# A nanobody against a Dabb family protein

The target is a Dabb family protein from Actinomycetes.

Target sequence: MFRHVVMFKLVETTTAVQKEALLAGLSRLPGQINQIRSFSVGLDARLAEGNFDVVVMVDFDTADDYVDYAAHPAHREFVTNCVLPVLATRSAVQYAFDR

Starting nanobody, numbered sequentially along the chain: EVQLVESGGGLVQAGGSLGLSCSASGLTFSTYFMGWYRQAPGKQREFVARISPGGNAIYADTVKGRFTISRDNAKNTVYLQMNSLKPEDTAVYYCSSIKDLPVQYWGQGTLVTVSS

Predicted starting complex, target first:
């Protein structure tokens, strides 16, 4: 198995409509990209200063499946339309693990 | 090969102005989101501004109203006009380009020093 974990920090001027569009775009990705084996989204609980705002965890069979996911047209459209208009900072980690 | 080259950094007095530019090569510039980040000594790199292919700009709250990002697609160049500079704006400023995440390209940076 291969896991991709990404966190977004949104610009402070992000509207509720833009946040809803981001979450809706995230929820559509599993239905659009067949390499996704597991998909999870979390919103920060705001229990500490300086936290990121959104976490996404995506599991794949292999690292090559992640590469296909990242290059997928649906992923590109999601990034262009929902992420880049509101993104301040992105951080990610990826690793192999036992199934 | 994608190359981003910043210029325009230097020493400026507090309250002053400075313009940065970033020339891009090895990419189809008009399709990229272009941006500026900065890193002060001992701190994490932080977002400053980003401009979409269509010219829509977003800013970090700390620079909104003082900094303006713009682009010239004919010259493959993105600009950052910095006004009302403060000592807290002292940092290395990095040009950035994104078309499809996770791929993000970076320049080498240009130093801006704001003295009191």
């Amino acid at each position: 198995m291969f896991r991709h974990v990404v966190m977004f920090k949104l610009v402070e001027t992000t509207t509720a409509v833009q946040k809803e569009a981001l979450l809706a775009g995230l929820s559509r990705l599993p239905g659009q990209i067949n390499q996704i084996r597991s998909f999870s989204v979390g919103l920060d609980a705001r229990l500490a200063e300086g936290n990121f705002d959104v976490v996404v965890m995506v599991d794949f069979d292999t690292a090559d499946d992640y590469v296909d996911y990242a290059a997928h047209p649906a992923h590109r459209e999601f990034v262009t339309n929902c992420v880049l208009p509101v993104l301040a900072t992105r951080s990610a980690v990826q690793y192999a693990f036992d199934r | 090969e994608v190359q981003l080259v910043e210029s325009g950094g230097g020493l400026v007095q507090a309250g002053g102005s400075l313009g940065l530019s970033c020339s891009a090569s090895g990419l189809t510039f008009s399709t990229y989101f272009m941006g500026w980040y900065r890193q002060a000594p001992g701190k994490q790199r932080e977002f400053v501004a980003r401009i979409s292919p269509g010219g829509n700009a977003i800013y970090a709250d700390t620079v909104k109203g003082r900094f303006t990002i713009s682009r010239d697609n004919a010259k493959n160049t993105v600009y950052l006009q910095m006004n009302s500079l403060k000592p807290e704006d002292t940092a290395v400023y990095y040009c950035s380009s994104i078309k499809d995440l996770p791929v993000q390209y970076w320049g080498q940076g240009t130093l801006v020093t704001v003295s009191s």

Every structure and outcome here is a prediction, and none rests on a binding measurement.

## The CDR1 contact

Problem: What does tryptophan in place of Phe33, in the binder's CDR1, do?

Solution: It is predicted to improve binding greatly. Phe33 rests against Thr80 and Leu84 of the target. The larger indole keeps Leu84, reaches Pro85 and hydrogen-bonds to the Thr80 backbone, which phenylalanine cannot do. Broader coverage of this nonpolar patch probably helps. Elsewhere some contacts form and others break, including the bond from binder Tyr37 to the target's Ala88 backbone. This mutant becomes the working design.

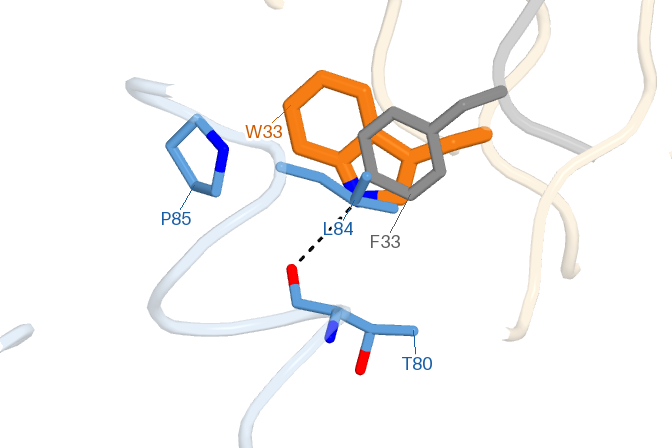
Tryptophan in place of Phe33 beside Thr80, Leu84 and Pro85, with the old side chain gray, the new one orange and target residues blue. Each close-up shows one of several predicted models, with close polar atoms joined by dashes; the text goes by what most predictions agree on, which may be fewer bonds.

## The CDR2 and CDR3 loops

Problem: How does the binder fare with serine in place of Asn56 in CDR2 and phenylalanine in place of Pro102 in CDR3?

Solution: It comes out far behind in the prediction. Asn56 has no lasting contact with the target, while Pro102 lies against target Arg90. The mutant cannot be placed reliably, and this pair alone does not reveal which change is responsible.

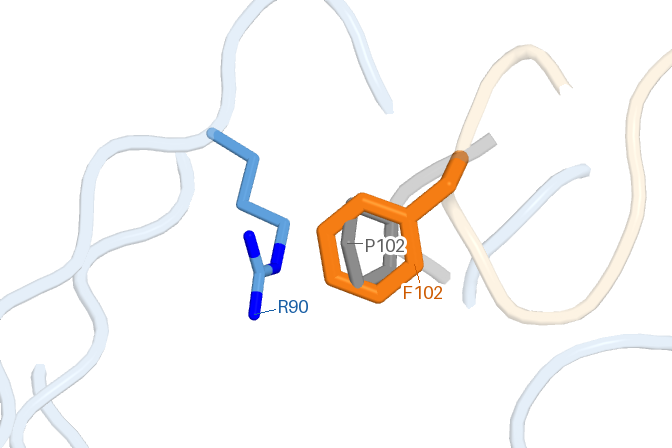
Phenylalanine in place of Pro102, near target Arg90.

Problem: What about phenylalanine in place of Pro102 by itself?

Solution: Predicted affinity is much lower, so this change needs no help from Ser56 to do harm. No dependable binding mode remains. Proline restricts the backbone, and in this sequence the loop may need that stiffness or may be unable to position a bulky ring.

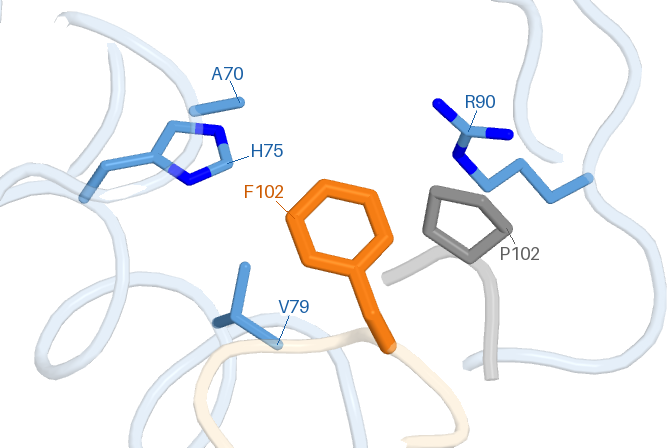
Phenylalanine in place of Pro102, overlaid on the earlier pose with target Ala70, His75, Val79 and Arg90.

Problem: What follows from tryptophan in place of Leu101 in the binder's CDR3?

Solution: The mutant underperforms badly in silico. Tryptophan touches the same target residues as leucine (Val79, Val83, Leu84, Leu87 and Arg90), and binder Asp100 even gains a hydrogen bond to target His75. These contacts do not explain the loss, though the larger ring may fit the hydrophobic patch less comfortably.

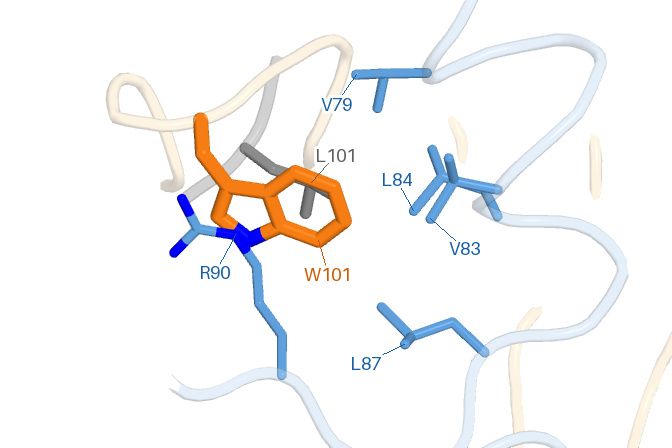
Tryptophan in place of Leu101, among target Val79, Val83, Leu84, Leu87 and Arg90.

Problem: What is the effect of valine in place of Arg50 in the binder's CDR2?

Solution: The change is predicted to be very harmful. Arg50 lies against target Leu84 and hydrogen-bonds to the backbone of Leu84 and Leu87. Valine is short and has no side-chain donor, so the mutant's failure to settle on the target plausibly reflects the loss of this anchor.

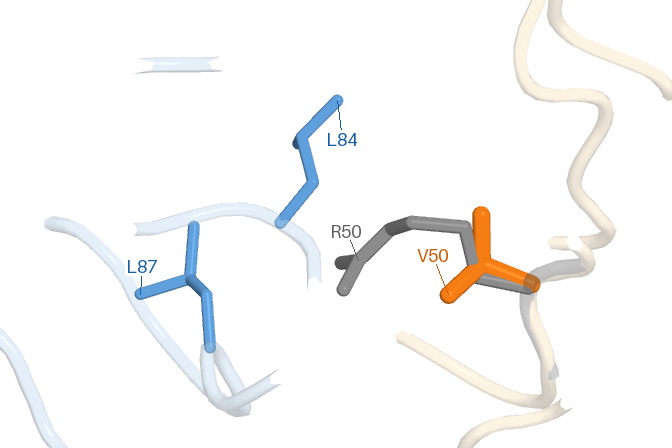
Valine in place of Arg50, overlaid on the earlier pose with target Leu84 and Leu87.

Problem: Suppose the binder's CDR3 has phenylalanine in place of Pro102 and glutamate in place of Gln104. What then?

Solution: This pair is predicted to impair binding severely. Gln104 makes no regular target contact, and a negative charge there does not make up for replacing the proline beside target Arg90. The placement is as uncertain as with Phe102 alone.

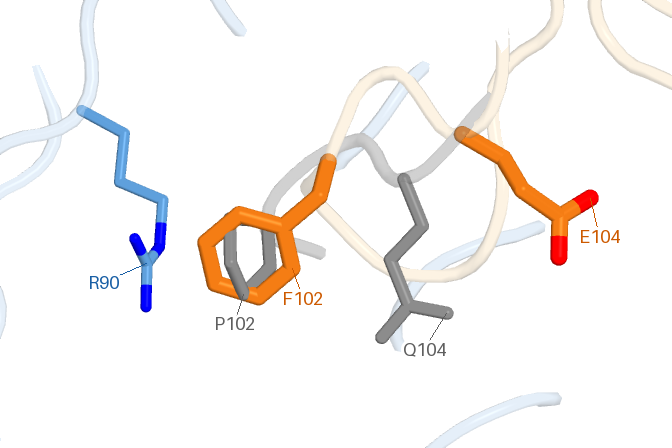
Phenylalanine in place of Pro102 and glutamate in place of Gln104, with target Arg90.

Problem: And with phenylalanine in place of Pro102 plus threonine in place of the neighboring Val103?

Solution: Predicted affinity is again far lower. Val103 has no persistent hold on the target, and making it polar does not help Phe102 find a seat. The model offers no trustworthy complex from which to read new contacts.

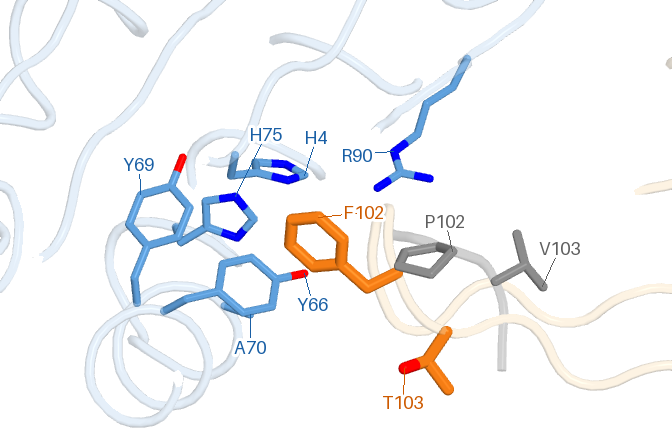
Phenylalanine in place of Pro102 and threonine in place of Val103, with target residues including Tyr69, His75 and Arg90.

Problem: What does threonine in place of Val103 do alone?

Solution: It falls far behind in the prediction, although neither side chain steadily touches the target. Binder Trp33 loses its bond to target Thr80, Arg50 its packing on Leu84, and Ile58 its contact with Val86. Meanwhile binder Tyr37 and Phe47 regain target Ala88 and Val11, respectively. This exchange does not clearly explain the loss; valine may support the loop from within.

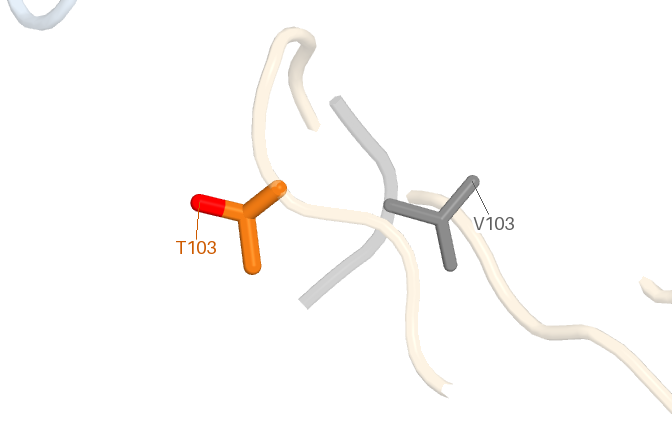
Threonine in place of Val103, with no target residue near enough to draw.

Problem: How do leucine in place of Ile98 and glutamate in place of Asp100 affect the binder's CDR3?

Solution: Together they are predicted to be very harmful, leaving no convincing pose. Ile98 sits against target Leu84, and Asp100 forms a salt bridge with target Arg76. Both changes keep the chemistry but alter branching or length, which suggests that geometry matters at one or both positions.

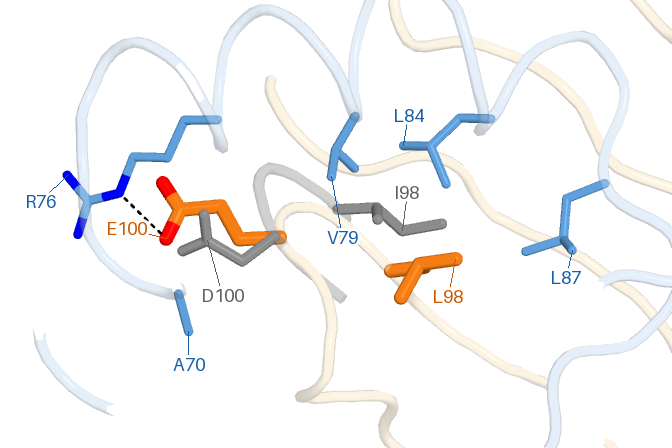
Leucine in place of Ile98 and glutamate in place of Asp100, with target residues including Arg76, Val79 and Leu84.

## The binder surface facing Leu84

Problem: Where does leucine in place of Trp33 leave the binder?

Solution: It underperforms by a wide margin in silico, with no reliable docking. Trp33 covers target Leu84 and Pro85 and bonds to the Thr80 backbone. Leucine is hydrophobic too, but lacks the broad flat face and the donor, so hydrophobicity alone seems insufficient.

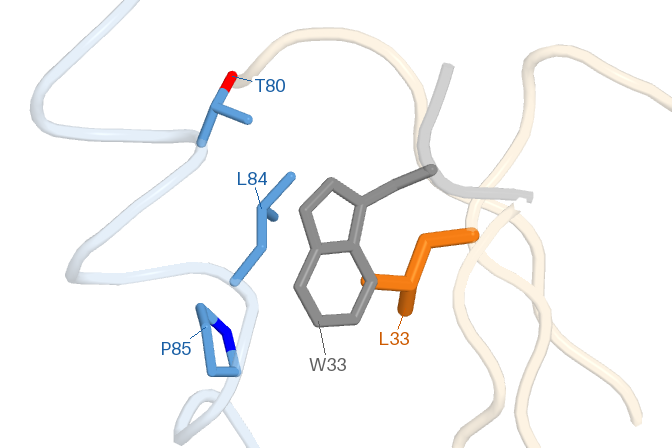
Leucine in place of Trp33, beside target Thr80, Leu84 and Pro85.

Problem: What happens with glutamine in place of Ile98 and serine in place of Leu101?

Solution: Predicted affinity is much lower, and the binder's position becomes uncertain. Both original side chains touch target Leu84, and Leu101 also covers Val79, Val83 and Leu87. Polar replacements probably suit this greasy surface poorly, though their separate effects are unknown.

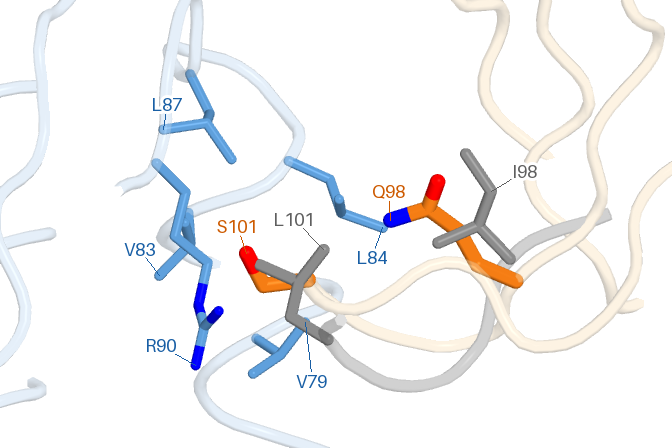
Glutamine in place of Ile98 and serine in place of Leu101, overlaid on the earlier pose with target Val79, Val83, Leu84, Leu87 and Arg90.

Problem: What comes of asparagine in place of Lys99, in the binder's CDR3, together with phenylalanine in place of Pro102?

Solution: This mutant outperforms the working design in silico. Lys99 only grazes target Arg76, Val79 and Thr80, and Asn99 only brushes Val79 and Leu84. But where proline touched just Arg90 on the target, Phe102 now meets Phe8, Val79, Val83, Leu84 and Arg90.

The pose shifts, moving binder Leu101 toward target Ala71 and Arg76. Trp33 gives up its bond to target Thr80, while Tyr37 regains its bond to target Ala88. Since Phe102 alone is harmful in the prediction, Asn99 may let the loop seat the ring, although Asn99 is never tested alone. Both changes join the working design.

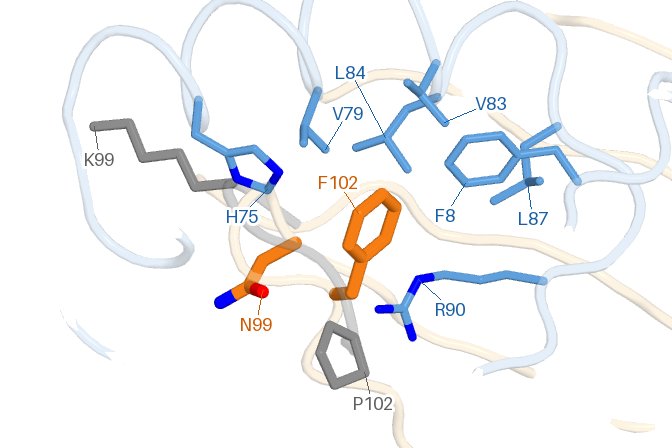
Asparagine in place of Lys99 and phenylalanine in place of Pro102, with target residues including Phe8, Val79, Val83, Leu84 and Arg90.

Problem: In this new setting, what does valine in place of Phe102 do?

Solution: It is predicted to impair binding sharply, and no secure pose emerges. Valine is probably too short to span the target patch from Phe8 to Leu84, which Leu101 has now vacated.

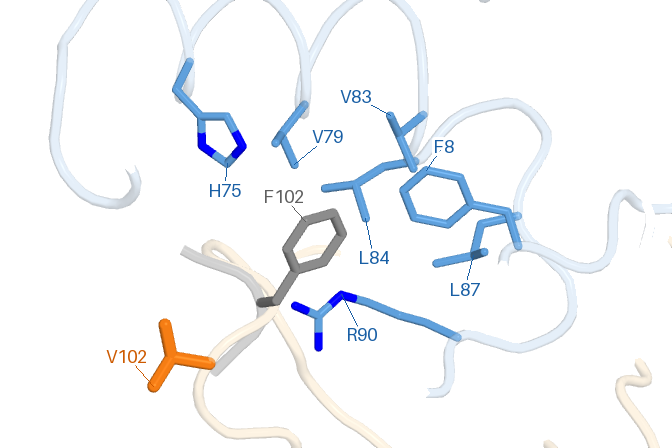
Valine in place of Phe102, overlaid on the earlier pose with target residues including Phe8, Val79, Val83 and Leu84.

Problem: How about phenylalanine in place of Asp100 and glutamate in place of Phe102?

Solution: The mutant comes out far behind in the prediction, without a credible placement. One change removes the salt bridge to target Arg76, and the other puts a charge where the ring met mostly nonpolar side chains. Either could be costly, even with target Arg90 near the glutamate.

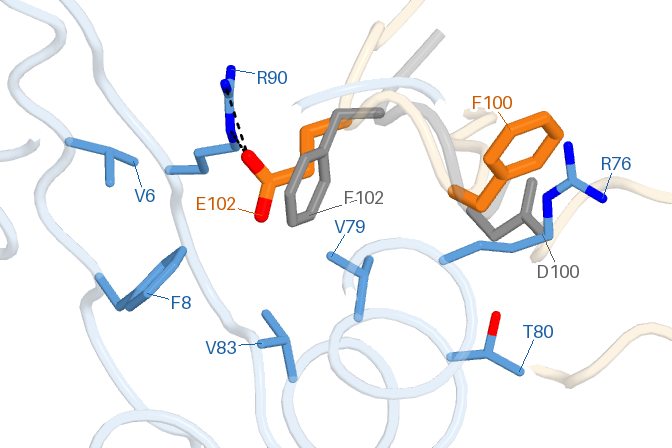
Phenylalanine in place of Asp100 and glutamate in place of Phe102, with target residues including Phe8, Arg76, Val79 and Arg90.

## Contacts across the three loops

Problem: What results from threonine in place of Tyr59 in CDR2 and tyrosine in place of Phe102?

Solution: Predicted affinity is lower. Either residue at binder position 59 merely skims target Thr13. Tyr102 keeps target Val79, Val83 and Arg90 but loses Phe8 and Leu84. Its hydroxyl may be awkward in this patch, though Thr59 could also contribute.

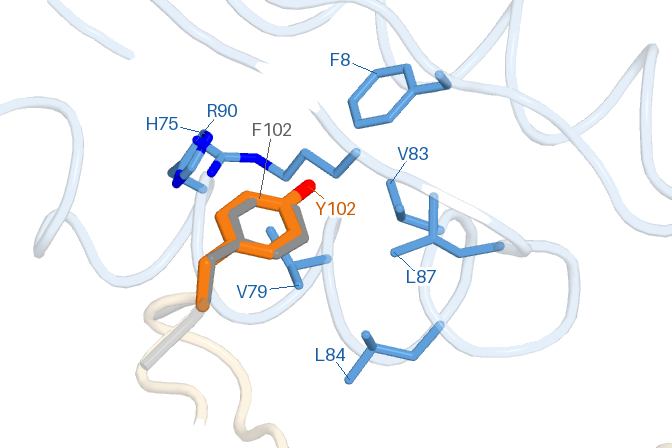
Tyrosine in place of Phe102, with target residues including Phe8, Val79, Val83, Leu84 and Arg90.

Problem: How does the binder respond to tyrosine in place of Trp33 and valine in place of Ile58 in CDR2?

Solution: It underperforms heavily in silico. Tyr33 keeps target Leu84 and bonds to the Thr80 backbone, but loses Pro85. Val58 also leaves Pro85, touching target Val11 instead. Uncovering that proline may outweigh the new hydrogen bond, but neither change is isolated.

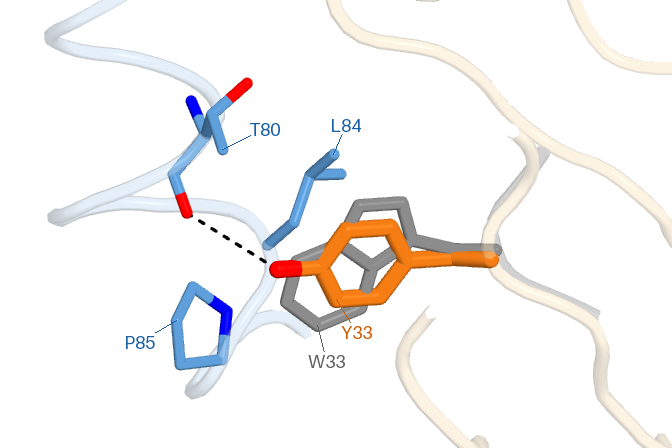
Tyrosine in place of Trp33, beside target Thr80, Leu84 and Pro85.

Problem: What do arginine in place of Ile98 and methionine in place of Leu101 bring?

Solution: They are predicted to be very harmful, and the model cannot place the binder with confidence. Arginine puts a charge where isoleucine met target Leu84, while methionine is more flexible than the leucine against target Ala71 and Arg76. The charge is a plausible cause, but the pair leaves that open.

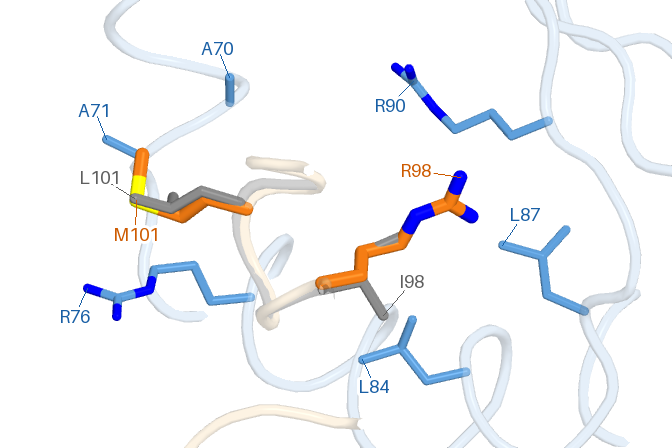
Arginine in place of Ile98 and methionine in place of Leu101, with target residues including Ala71, Arg76 and Leu84.

Problem: What is the result of isoleucine in place of Trp33?

Solution: Predicted affinity is far lower. Like leucine, isoleucine yields no well-defined complex, whereas all three aromatic residues tried here retain one. A broad ring seems necessary over target Leu84 and Pro85.

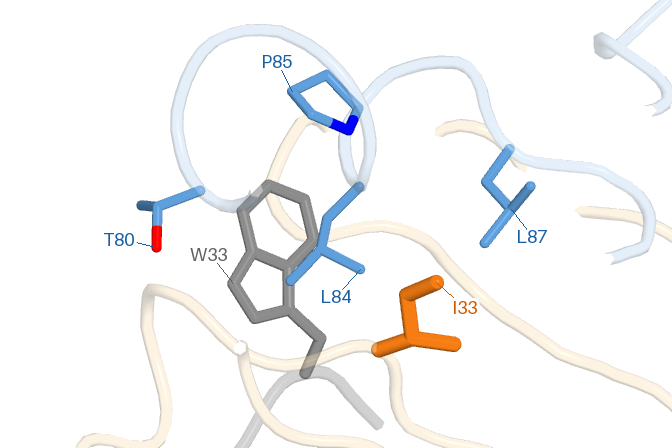
Isoleucine in place of Trp33, with target Thr80, Leu84, Pro85 and Leu87.

## The whole interface

The best design carries Trp33, Asn99 and Phe102. It far outperforms the starting nanobody in silico, and its interface is predicted with confidence.

Final sequence: EVQLVESGGGLVQAGGSLGLSCSASGLTFSTYWMGWYRQAPGKQREFVARISPGGNAIYADTVKGRFTISRDNAKNTVYLQMNSLKPEDTAVYYCSSINDLFVQYWGQGTLVTVSS

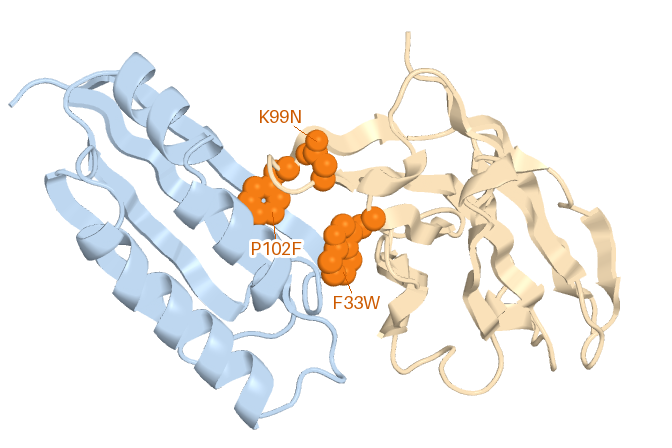
The final complex, with the target pale blue, the binder pale orange and the changed side chains as orange spheres.

The predictions favor a binder that covers the target's hydrophobic surface around Leu84. That means tryptophan at binder position 33 over Leu84 and Pro85, and phenylalanine at 102 against Phe8, Val79, Val83, Leu84 and Arg90, provided asparagine occupies 99. Binder Ile58, Ile98, Leu101 and Phe47 supply further nonpolar packing.

Polar anchors complete the modelled interface: binder Arg50 bonds to the target backbone at Leu84 and Leu87, Tyr37 bonds to it at Ala88, and Asp100 pairs with target Arg76.

The predictions argue against aliphatic residues at 33, valine at 50 or 102, tryptophan at 101 and threonine at 103. Polar or charged residues on the hydrophobic patch also look unfavorable, though they are tested only in pairs. Above all, the results favor judging CDR3 changes together, because the same side chain can help or harm depending on its neighbors.